# Side-chain requirements of a minibinder against thioredoxin

The surface of thioredoxin covered by the binder centres on the tryptophan and neighbouring residues of the redox-active WCGPC motif. It extends over adjacent, largely nonpolar loops and reaches the edges of the flanking helices. The binder was a 65-residue miniprotein that laid two helices across this surface.

Target sequence: MSNHADVLTLTAATFQQEVLESDLPVLVDFWAAWCGPCRMVSPIVEAIAEEFAGRVKVAKLNIDDHAQIATRYSIQAIPTLLFFQDGHLVDQAVGVTAKPKLVTKINRLLQRAPQQTAS

Starting binder sequence: PSLKELRRNEKKHDRLQSINNKIWAKIFKARRSGKKPSKKLLKRAKRWDKINYKQLKKLERLEAQ

The predicted pose of the binder on its target:
């Protein structure tokens, strides 16, 4: 894939700093190699990473390599996209979700950002 | 496409995705417990993946025009 997408590969060691300590909202794609539908989500997630570059961090985490993170967030099916803001899990999408629905969720999250510069 | 056609296909996508999610949840649970999913479950998952993907693409075309 010669896409411009900056989809960050996460590990258990980097999850805290790249997701929970991010000053941008973070979308995390939980996947595994044996998951057929996960391959349908990849191009959607890459397109989102390109569209929202600088406003949303997009990342992926392999649940076989980092099962402790999947357990922490009670992942019960894949693909699952988790949306984080200000260190908190704020939304999710389970299964293969169309890009327009994901963009709607992202826009709601960006509009409701809890951090605003004081007036 | 008419608004009625769009709404019908959105509901169909949601329904098919819900079924597919349940199948993959069973596969996930088996993998988490160190067990192999049954061959029947994997075949069902592949069949529903194809059905679900076709419906997703149809919906995307209708939404884009």
């Amino acid at each position: 894939m010669s896409n411009h997408a900056d989809v960050l590969t996460l590990t258990a060691a980097t999850f805290q700093q790249e997701v929970l300590e991010s000053d941008l909202p973070v979308l995390v794609d939980f996947w595994a190699a044996w998951c057929g539908p996960c391959r349908m989500v990849s191009p959607i997630v890459e397109a989102i990473a390109e569209e929202f570059a600088g406003r949303v961090k997009v990342a992926k985490l392999n649940i076989d390599d980092h099962a402790q993170i999947a357990t922490r967030y009670s992942i019960q099916a894949i693909p699952t996209l988790l949306f984080f803001q200000d260190g908190h899990l704020v939304d999710q999408a389970v299964g293969v979700t169309a890009k327009p629905k994901l963009v709607t969720k992202i826009n709601r999250l960006l509009q409701r950002a809890p951090q605003q510069t004081a007036s | 496409p008419s608004l009625k056609e769009l709404r019908r296909n959105e509901k169909k996508h949601d329904r098919l995705q819900s079924i597919n999610n349940k199948i993959w949840a069973k596969i996930f649970k088996a993998r988490r417990s160190g067990k192999k999913p049954s061959k029947k479950l994997l075949k069902r998952a592949k069949r529903w993946d194809k059905i679900n993907y076709k419906q997703l693409k149809k919906l995307e075309r209708l939404e884009a025009q």

In the starting model, the binder's first helix placed W24, I27 and R31 against target W34, and F28 among the loops around target I75. Binder Q17 and N21 met the target segment from V94 to V96, and binder D14 formed a salt bridge with target K101. From the second helix, D49 and Y53 touched target P37 and M40, respectively.

All structures and outcomes described here were computed by a predictive model, not measured, and real binding may differ. Each variant was made from the current lead, initially the starting design, and compared with it.

## 1. I27R

Binder I27, which rested against target W34 from the first helix, was changed to arginine. Predicted affinity was lower, and the starting design was retained. The variant could not be placed reliably on the target. A compact hydrocarbon side chain probably suits this part of the indole ring better than a flexible, charged one.

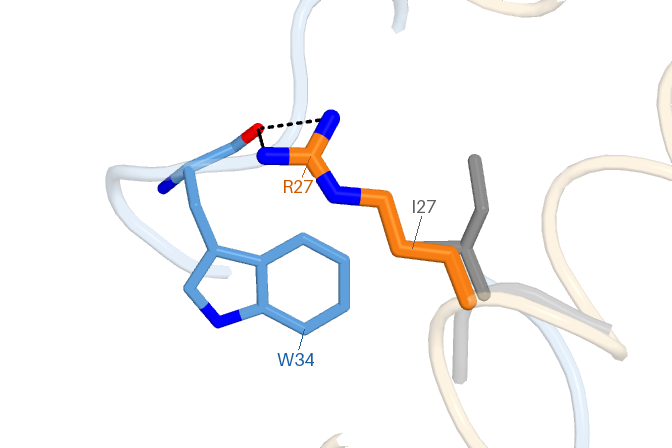
Binder change I27R beside target W34, with the old side chain in gray, the new one in orange and the target in blue. Throughout, dashed lines are the polar contacts of just the one model drawn; the text goes by what most predictions agree on, which may be fewer bonds.

## 2. F28Q

Glutamine replaced binder F28, whose ring lay among target I63, I75, Q76, A77 and I78. Predicted binding was greatly reduced, and the change was discarded. No dependable complex emerged, plausibly because a polar amide gives up water on entering this mostly nonpolar patch and gains little in return.

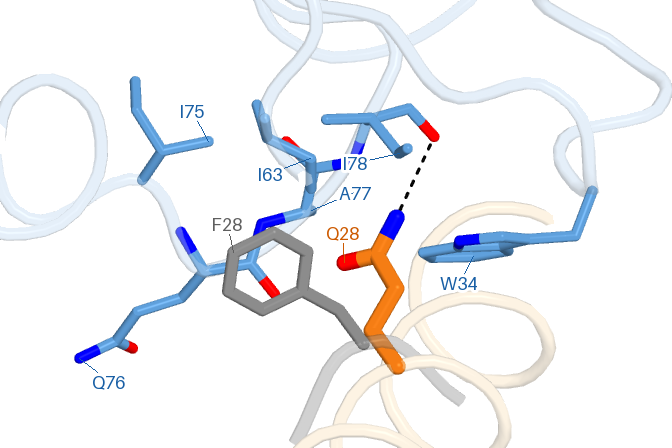
Binder change F28Q with target W34, I63 and I75 to I78.

## 3. N20Y and F28N

Two first-helix changes were combined: tyrosine for N20, which grazed target P37, and asparagine for F28, which covered target I63 and the loop from I75 to I78. The pair gave much lower predicted affinity and was dropped. The binding geometry was uncertain. Another amide at position 28 could account for the loss, so the effect of N20Y remained unknown.

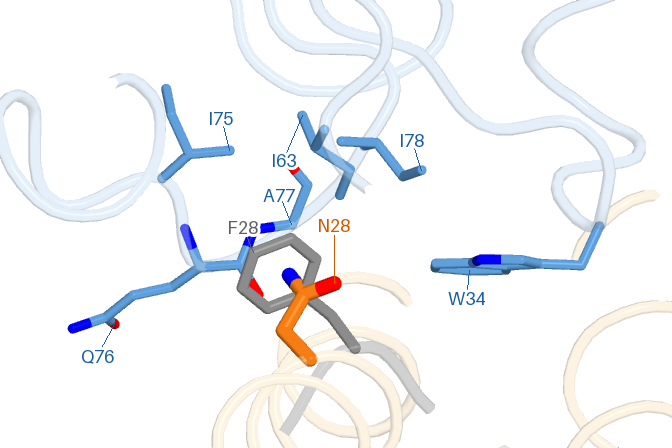
Binder change F28N with target W34, I63 and I75 to I78.

## 4. N21L and D49W

Binder N21, hydrogen-bonded to the backbone of target V94, became leucine, while binder D49, against target P37, became tryptophan. Predicted binding was reduced, and neither change was kept. The model settled on no clear arrangement. Leucine cannot supply the side-chain hydrogen bond, and tryptophan may crowd the target proline, but these possible costs were not separated.

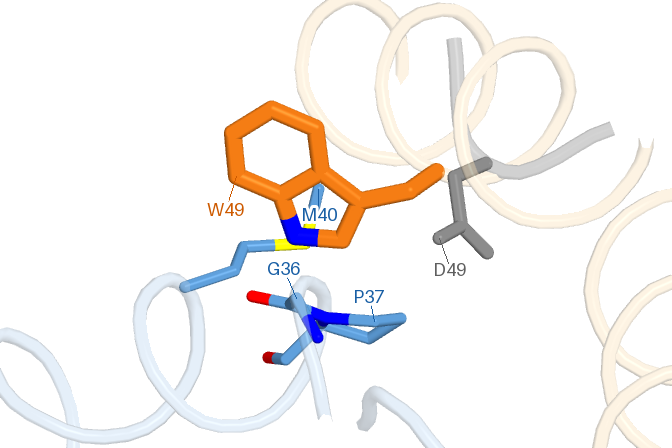
Binder change D49W near target G36, P37 and M40.

## 5. F28I

Isoleucine took the place of binder F28 against target I63 and the loop from I75 to I78. Predicted affinity was far lower, so phenylalanine stayed. With no trustworthy complex to inspect, the cause could only be inferred. Nonpolar character alone appeared insufficient in this design, which may have depended on the ring's reach or shape to hold its position.

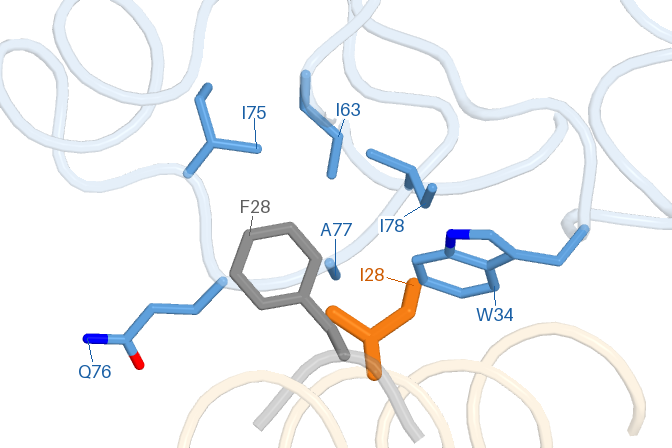
Binder change F28I among target W34, I63 and I75 to I78.

## 6. R32M

Binder R32, late in the first helix and in marginal contact with target T71 and I75, was changed to methionine. Predicted affinity was higher, and this variant became the current lead. The methionine only brushed target I63, so the contacts did not explain the gain well. Removing a charge beside the nonpolar patch may have helped.

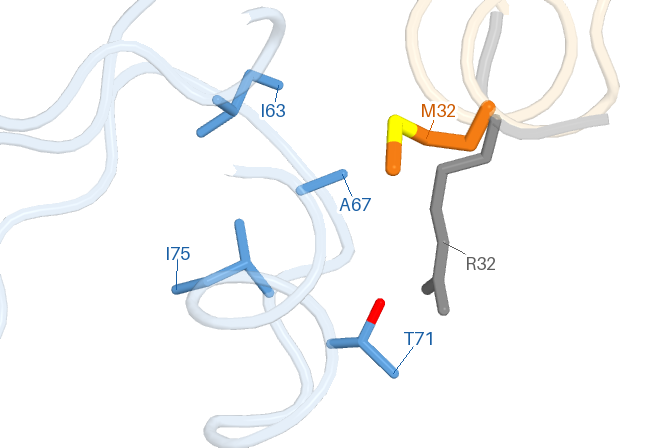
Binder change R32M with target I63, A67, T71 and I75.

## 7. R31P

Proline was substituted for binder R31, which lay along target W34. Predicted binding was sharply reduced, and the current lead stood. The binder had no well-defined placement. Proline lacks the backbone amide hydrogen that a helix needs, so it probably distorted the first helix as well as removing a long contacting side chain.

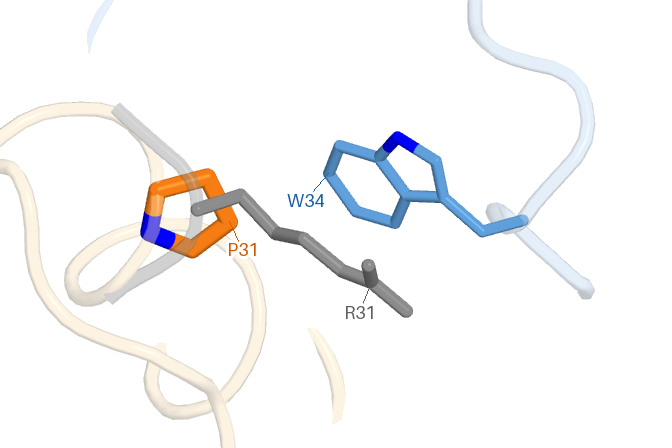
Binder change R31P next to target W34.

## 8. R31E

The same binder arginine, beside target W34, was next changed to glutamate. This variant had lower predicted affinity and was set aside. Binder E31 still touched target W34, and binder F28 gained contact with that ring, so lost contact was not the explanation. Arginine may offer a cation–π attraction to the indole that a carboxylate cannot.

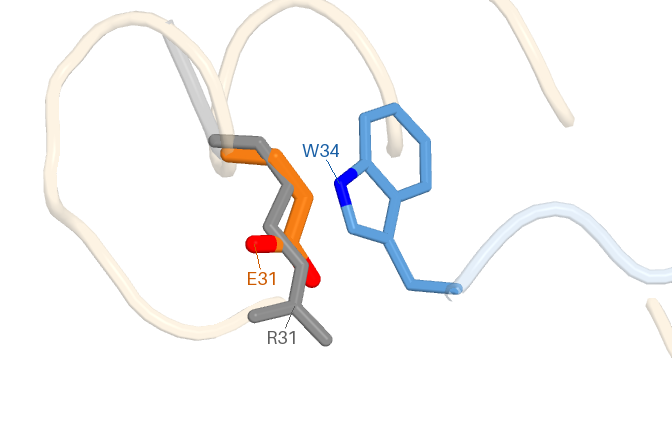
Binder change R31E next to target W34.

## 9. H13I and Y53W

Binder H13, lightly touching target V96 and K101 from the first helix, became isoleucine, and binder Y53, against target M40, became tryptophan. Together they reduced predicted binding and were not retained. Binder I13 had no persistent partner, while W53 remained on target M40. The larger ring apparently added little and the histidine's polar group may have been useful, but either change could have been responsible.

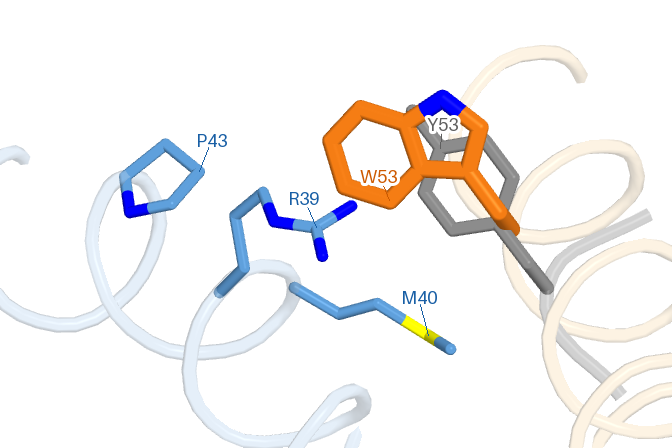
Binder change Y53W with target R39, M40 and P43.

## 10. F28D

Aspartate replaced binder F28 in the patch formed by target I63 and I75 to I78. The result was much lower predicted affinity, and the change was rejected. No credible bound structure was obtained. Burying a short, charged side chain among the target's isoleucines would be expected to carry a heavy desolvation cost.

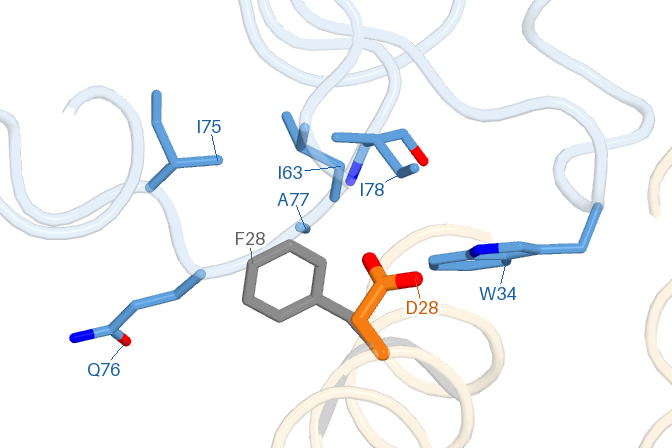
Binder change F28D, laid onto the earlier design's pose, with target W34, I63 and I75 to I78.

## 11. W24V

Binder W24, which spanned target W34, C35, G36 and P37, was changed to valine. Predicted binding was greatly reduced, and tryptophan was kept. The variant's position on the target was unresolved. A small branched side chain probably could not cover the active-site motif as the broad indole had.

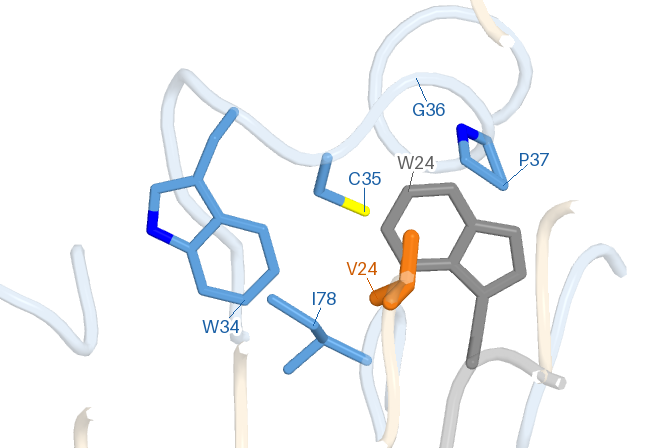
Binder change W24V with target W34 to P37 and I78.

## 12. D49W and E60Y

On the binder's second helix, tryptophan replaced D49, which contacted target P37 and M40, and tyrosine replaced E60, which skimmed target I44, A98 and K99. Predicted affinity was far lower, and both changes were discarded. The complex could not be modelled with confidence. Both variants containing D49W had fared poorly, consistent with crowding near target P37, although neither tested that change alone.

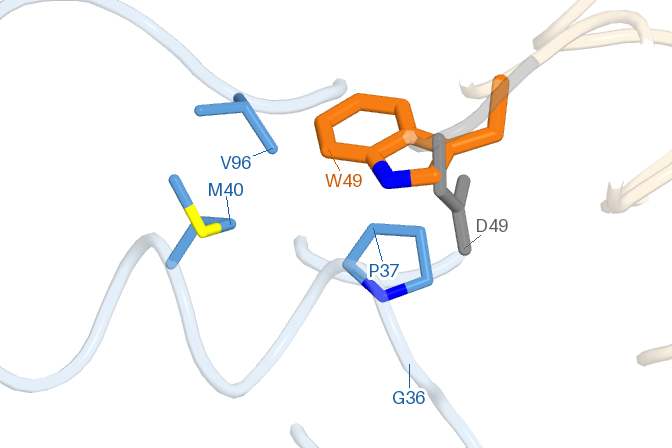
Binder change D49W with target G36, P37, M40 and V96.

## 13. Q17A

Binder Q17, lying against target G95 and V96 from the first helix, was shortened to alanine. Predicted binding was improved, and Q17A joined R32M in the current lead. Alanine made only glancing contact with target V96, so added packing did not account for the result. It may have stabilised the helix or spared a polar amide from partial burial.

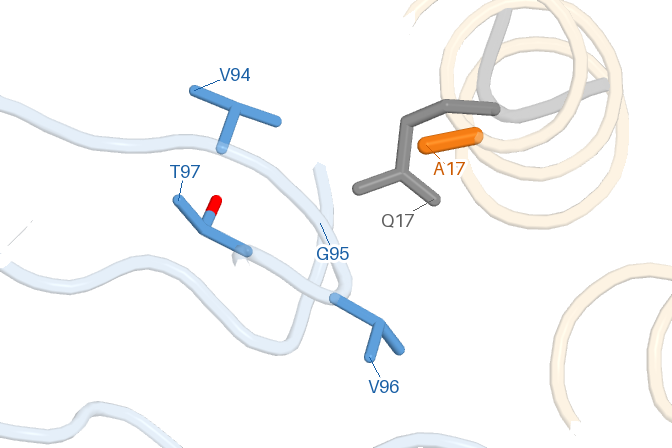
Binder change Q17A beside target V94 to T97.

## 14. E63Y

Near the end of the second helix, binder E63 rested on target P100 and was changed to tyrosine. The variant showed higher predicted affinity and became the current lead. Tyrosine kept the proline contact, although binder H13 lost a hydrogen bond it had been making to the backbone of target V96. Aromatic rings stack well on proline, which may have outweighed that loss.

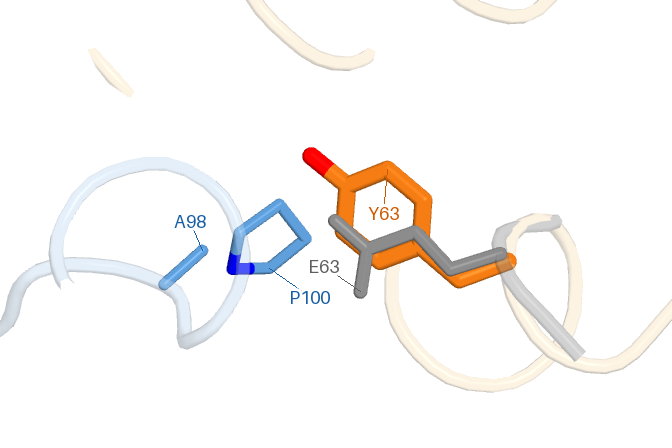
Binder change E63Y with target A98 and P100.

## 15. L56F

Phenylalanine replaced binder L56, a second-helix residue in contact with target A98. Predicted affinity was lower, so leucine was retained. The ring reached target M40, I44 and V96 as well as A98. Binder H13 regained its bond to target V96 and binder F28 met target W34, while binder D49 left target M40. The wider contacts did not explain the decline, though the ring may have fitted only with strain.

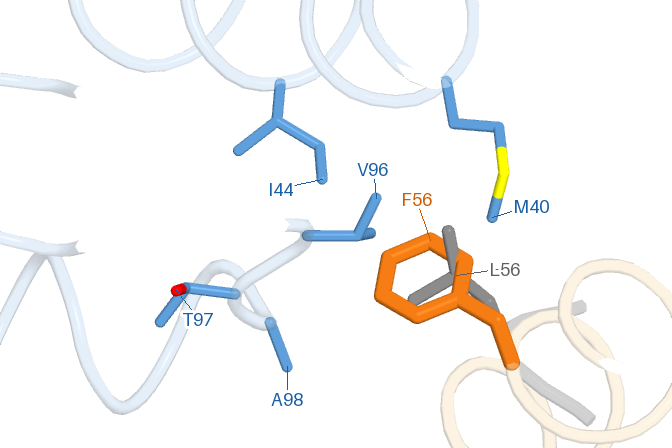
Binder change L56F among target M40, I44 and V96 to A98.

## 16. W24H and Y63Q

Binder W24, covering target W34 to P37, became histidine, and binder Y63, on target P100, became glutamine. Predicted binding was reduced, leaving the current lead in place. Histidine touched only target P37, whereas glutamine stayed on target P100. Diminished coverage of the active site was a likely cause, in keeping with W24V, but loss of the tyrosine ring may also have contributed.

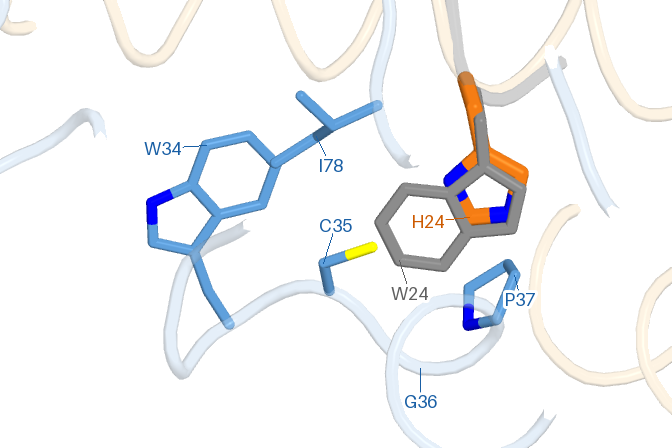
Binder change W24H with target W34 to P37 and I78.

## 17. A25I and N52L

Isoleucine replaced first-helix A25, which only just reached target Q76 and A77, and leucine replaced second-helix N52, which grazed target V96. Predicted affinity was much higher, and both changes entered the current lead.

Binder I25 now sat against target A77, and binder L52 bridged target M40 and V96. The hydrogen bond from binder H13 to the target V96 backbone returned, while binder D49 and L56 lost contact with target P37 and A98, respectively. Filling loosely occupied nonpolar space probably explained the gain, though neither change could be credited separately.

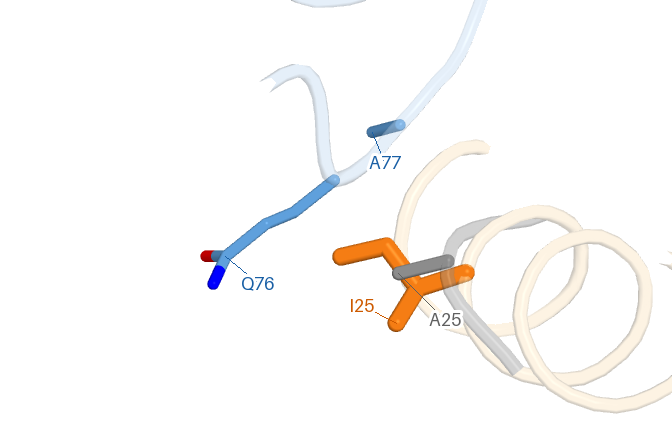
Binder change A25I beside target Q76 and A77.

## 18. F28V

Binder F28, by now touching target W34 as well as I63 and I75 to I78, was changed to valine. Predicted binding was essentially unchanged, and the current lead kept phenylalanine.

Valine contacted target W34, Q76, A77 and I78 but not I63 or I75. Binder M32, D49 and L56 gained contact with target A67, P37 and A98, respectively, while binder W24 lost target G36. The contrast with F28I suggested that the intervening changes had made a smaller nonpolar residue tolerable, although valine and isoleucine were never compared in the same background.

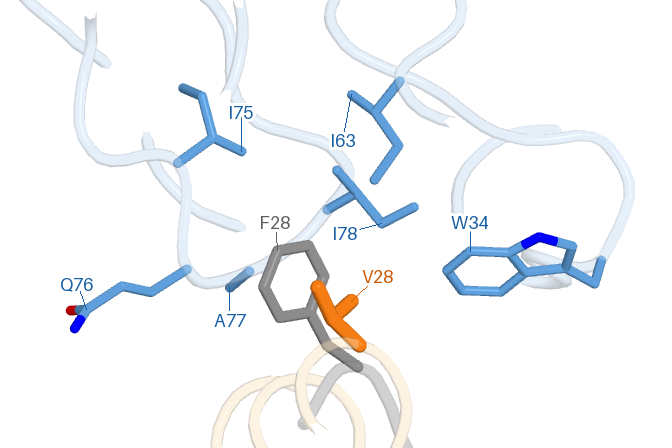
Binder change F28V among target W34, I63 and I75 to I78.

## 19. F28D and D49A

Aspartate replaced binder F28 amid target W34, I63 and I75 to I78, and alanine replaced binder D49 against target M40. Predicted affinity was far lower, and the pair was not adopted. The model gave no reliable placement. As F28D alone had been very damaging earlier, buried charge was the likelier cause, and the effect of D49A remained open.

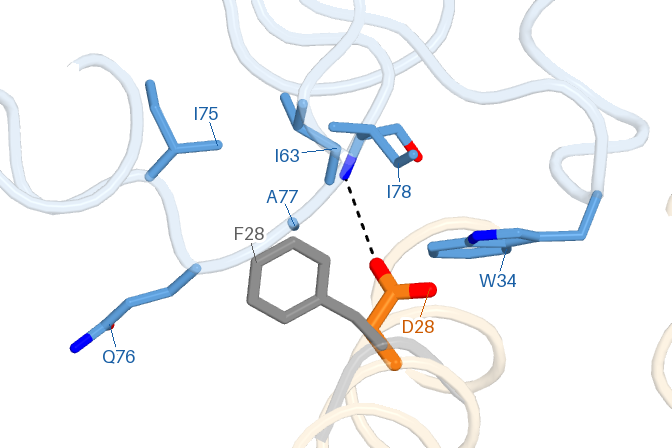
Binder change F28D with target W34, I63 and I75 to I78.

## The final design and what the predictions favored

The best design overall was variant 17, which carried Q17A, A25I, R32M, N52L and E63Y. Its predicted affinity was much higher than that of the starting design, and its interface was modelled with confidence.

Final binder sequence: PSLKELRRNEKKHDRLASINNKIWIKIFKARMSGKKPSKKLLKRAKRWDKILYKQLKKLERLYAQ

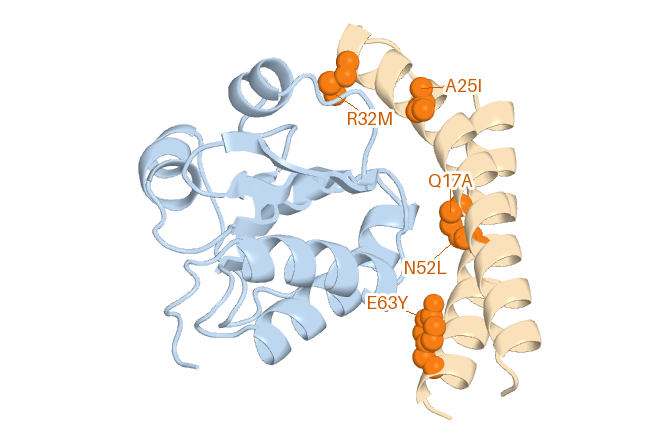
The final complex, with the target in pale blue, the binder in pale orange and side chains that differ from the start as orange spheres.

At the centre of the interface, the predictions favored tryptophan at binder position 24 across target W34 to P37, with nonpolar I27 and cationic R31 from the binder flanking target W34. Binder position 28 called for a nonpolar side chain against the target loop from I75 to I78. Phenylalanine served throughout, and valine matched it in the final background, whereas isoleucine fared poorly in the starting one.

Around this centre, the predictions favored the binder pair I25 and L52 against target A77, M40 and V96, tyrosine at binder position 63 on target P100, and alanine and methionine at binder positions 17 and 32. The final model also held a hydrogen bond from binder H13 to the target V96 backbone, a salt bridge from binder D14 to target K101, and binder D49 and Y53 against target M40, though none of these was tested alone.

The predictions argued against polar or charged residues at binder position 28, smaller residues at 24, arginine at 27, and proline or glutamate at 31. Added aromatic bulk was disfavored at 56 and, less certainly, at 49 and 53. Nonpolar side chains that fitted the available space appeared to matter more for predicted binding than simply touching more of the target.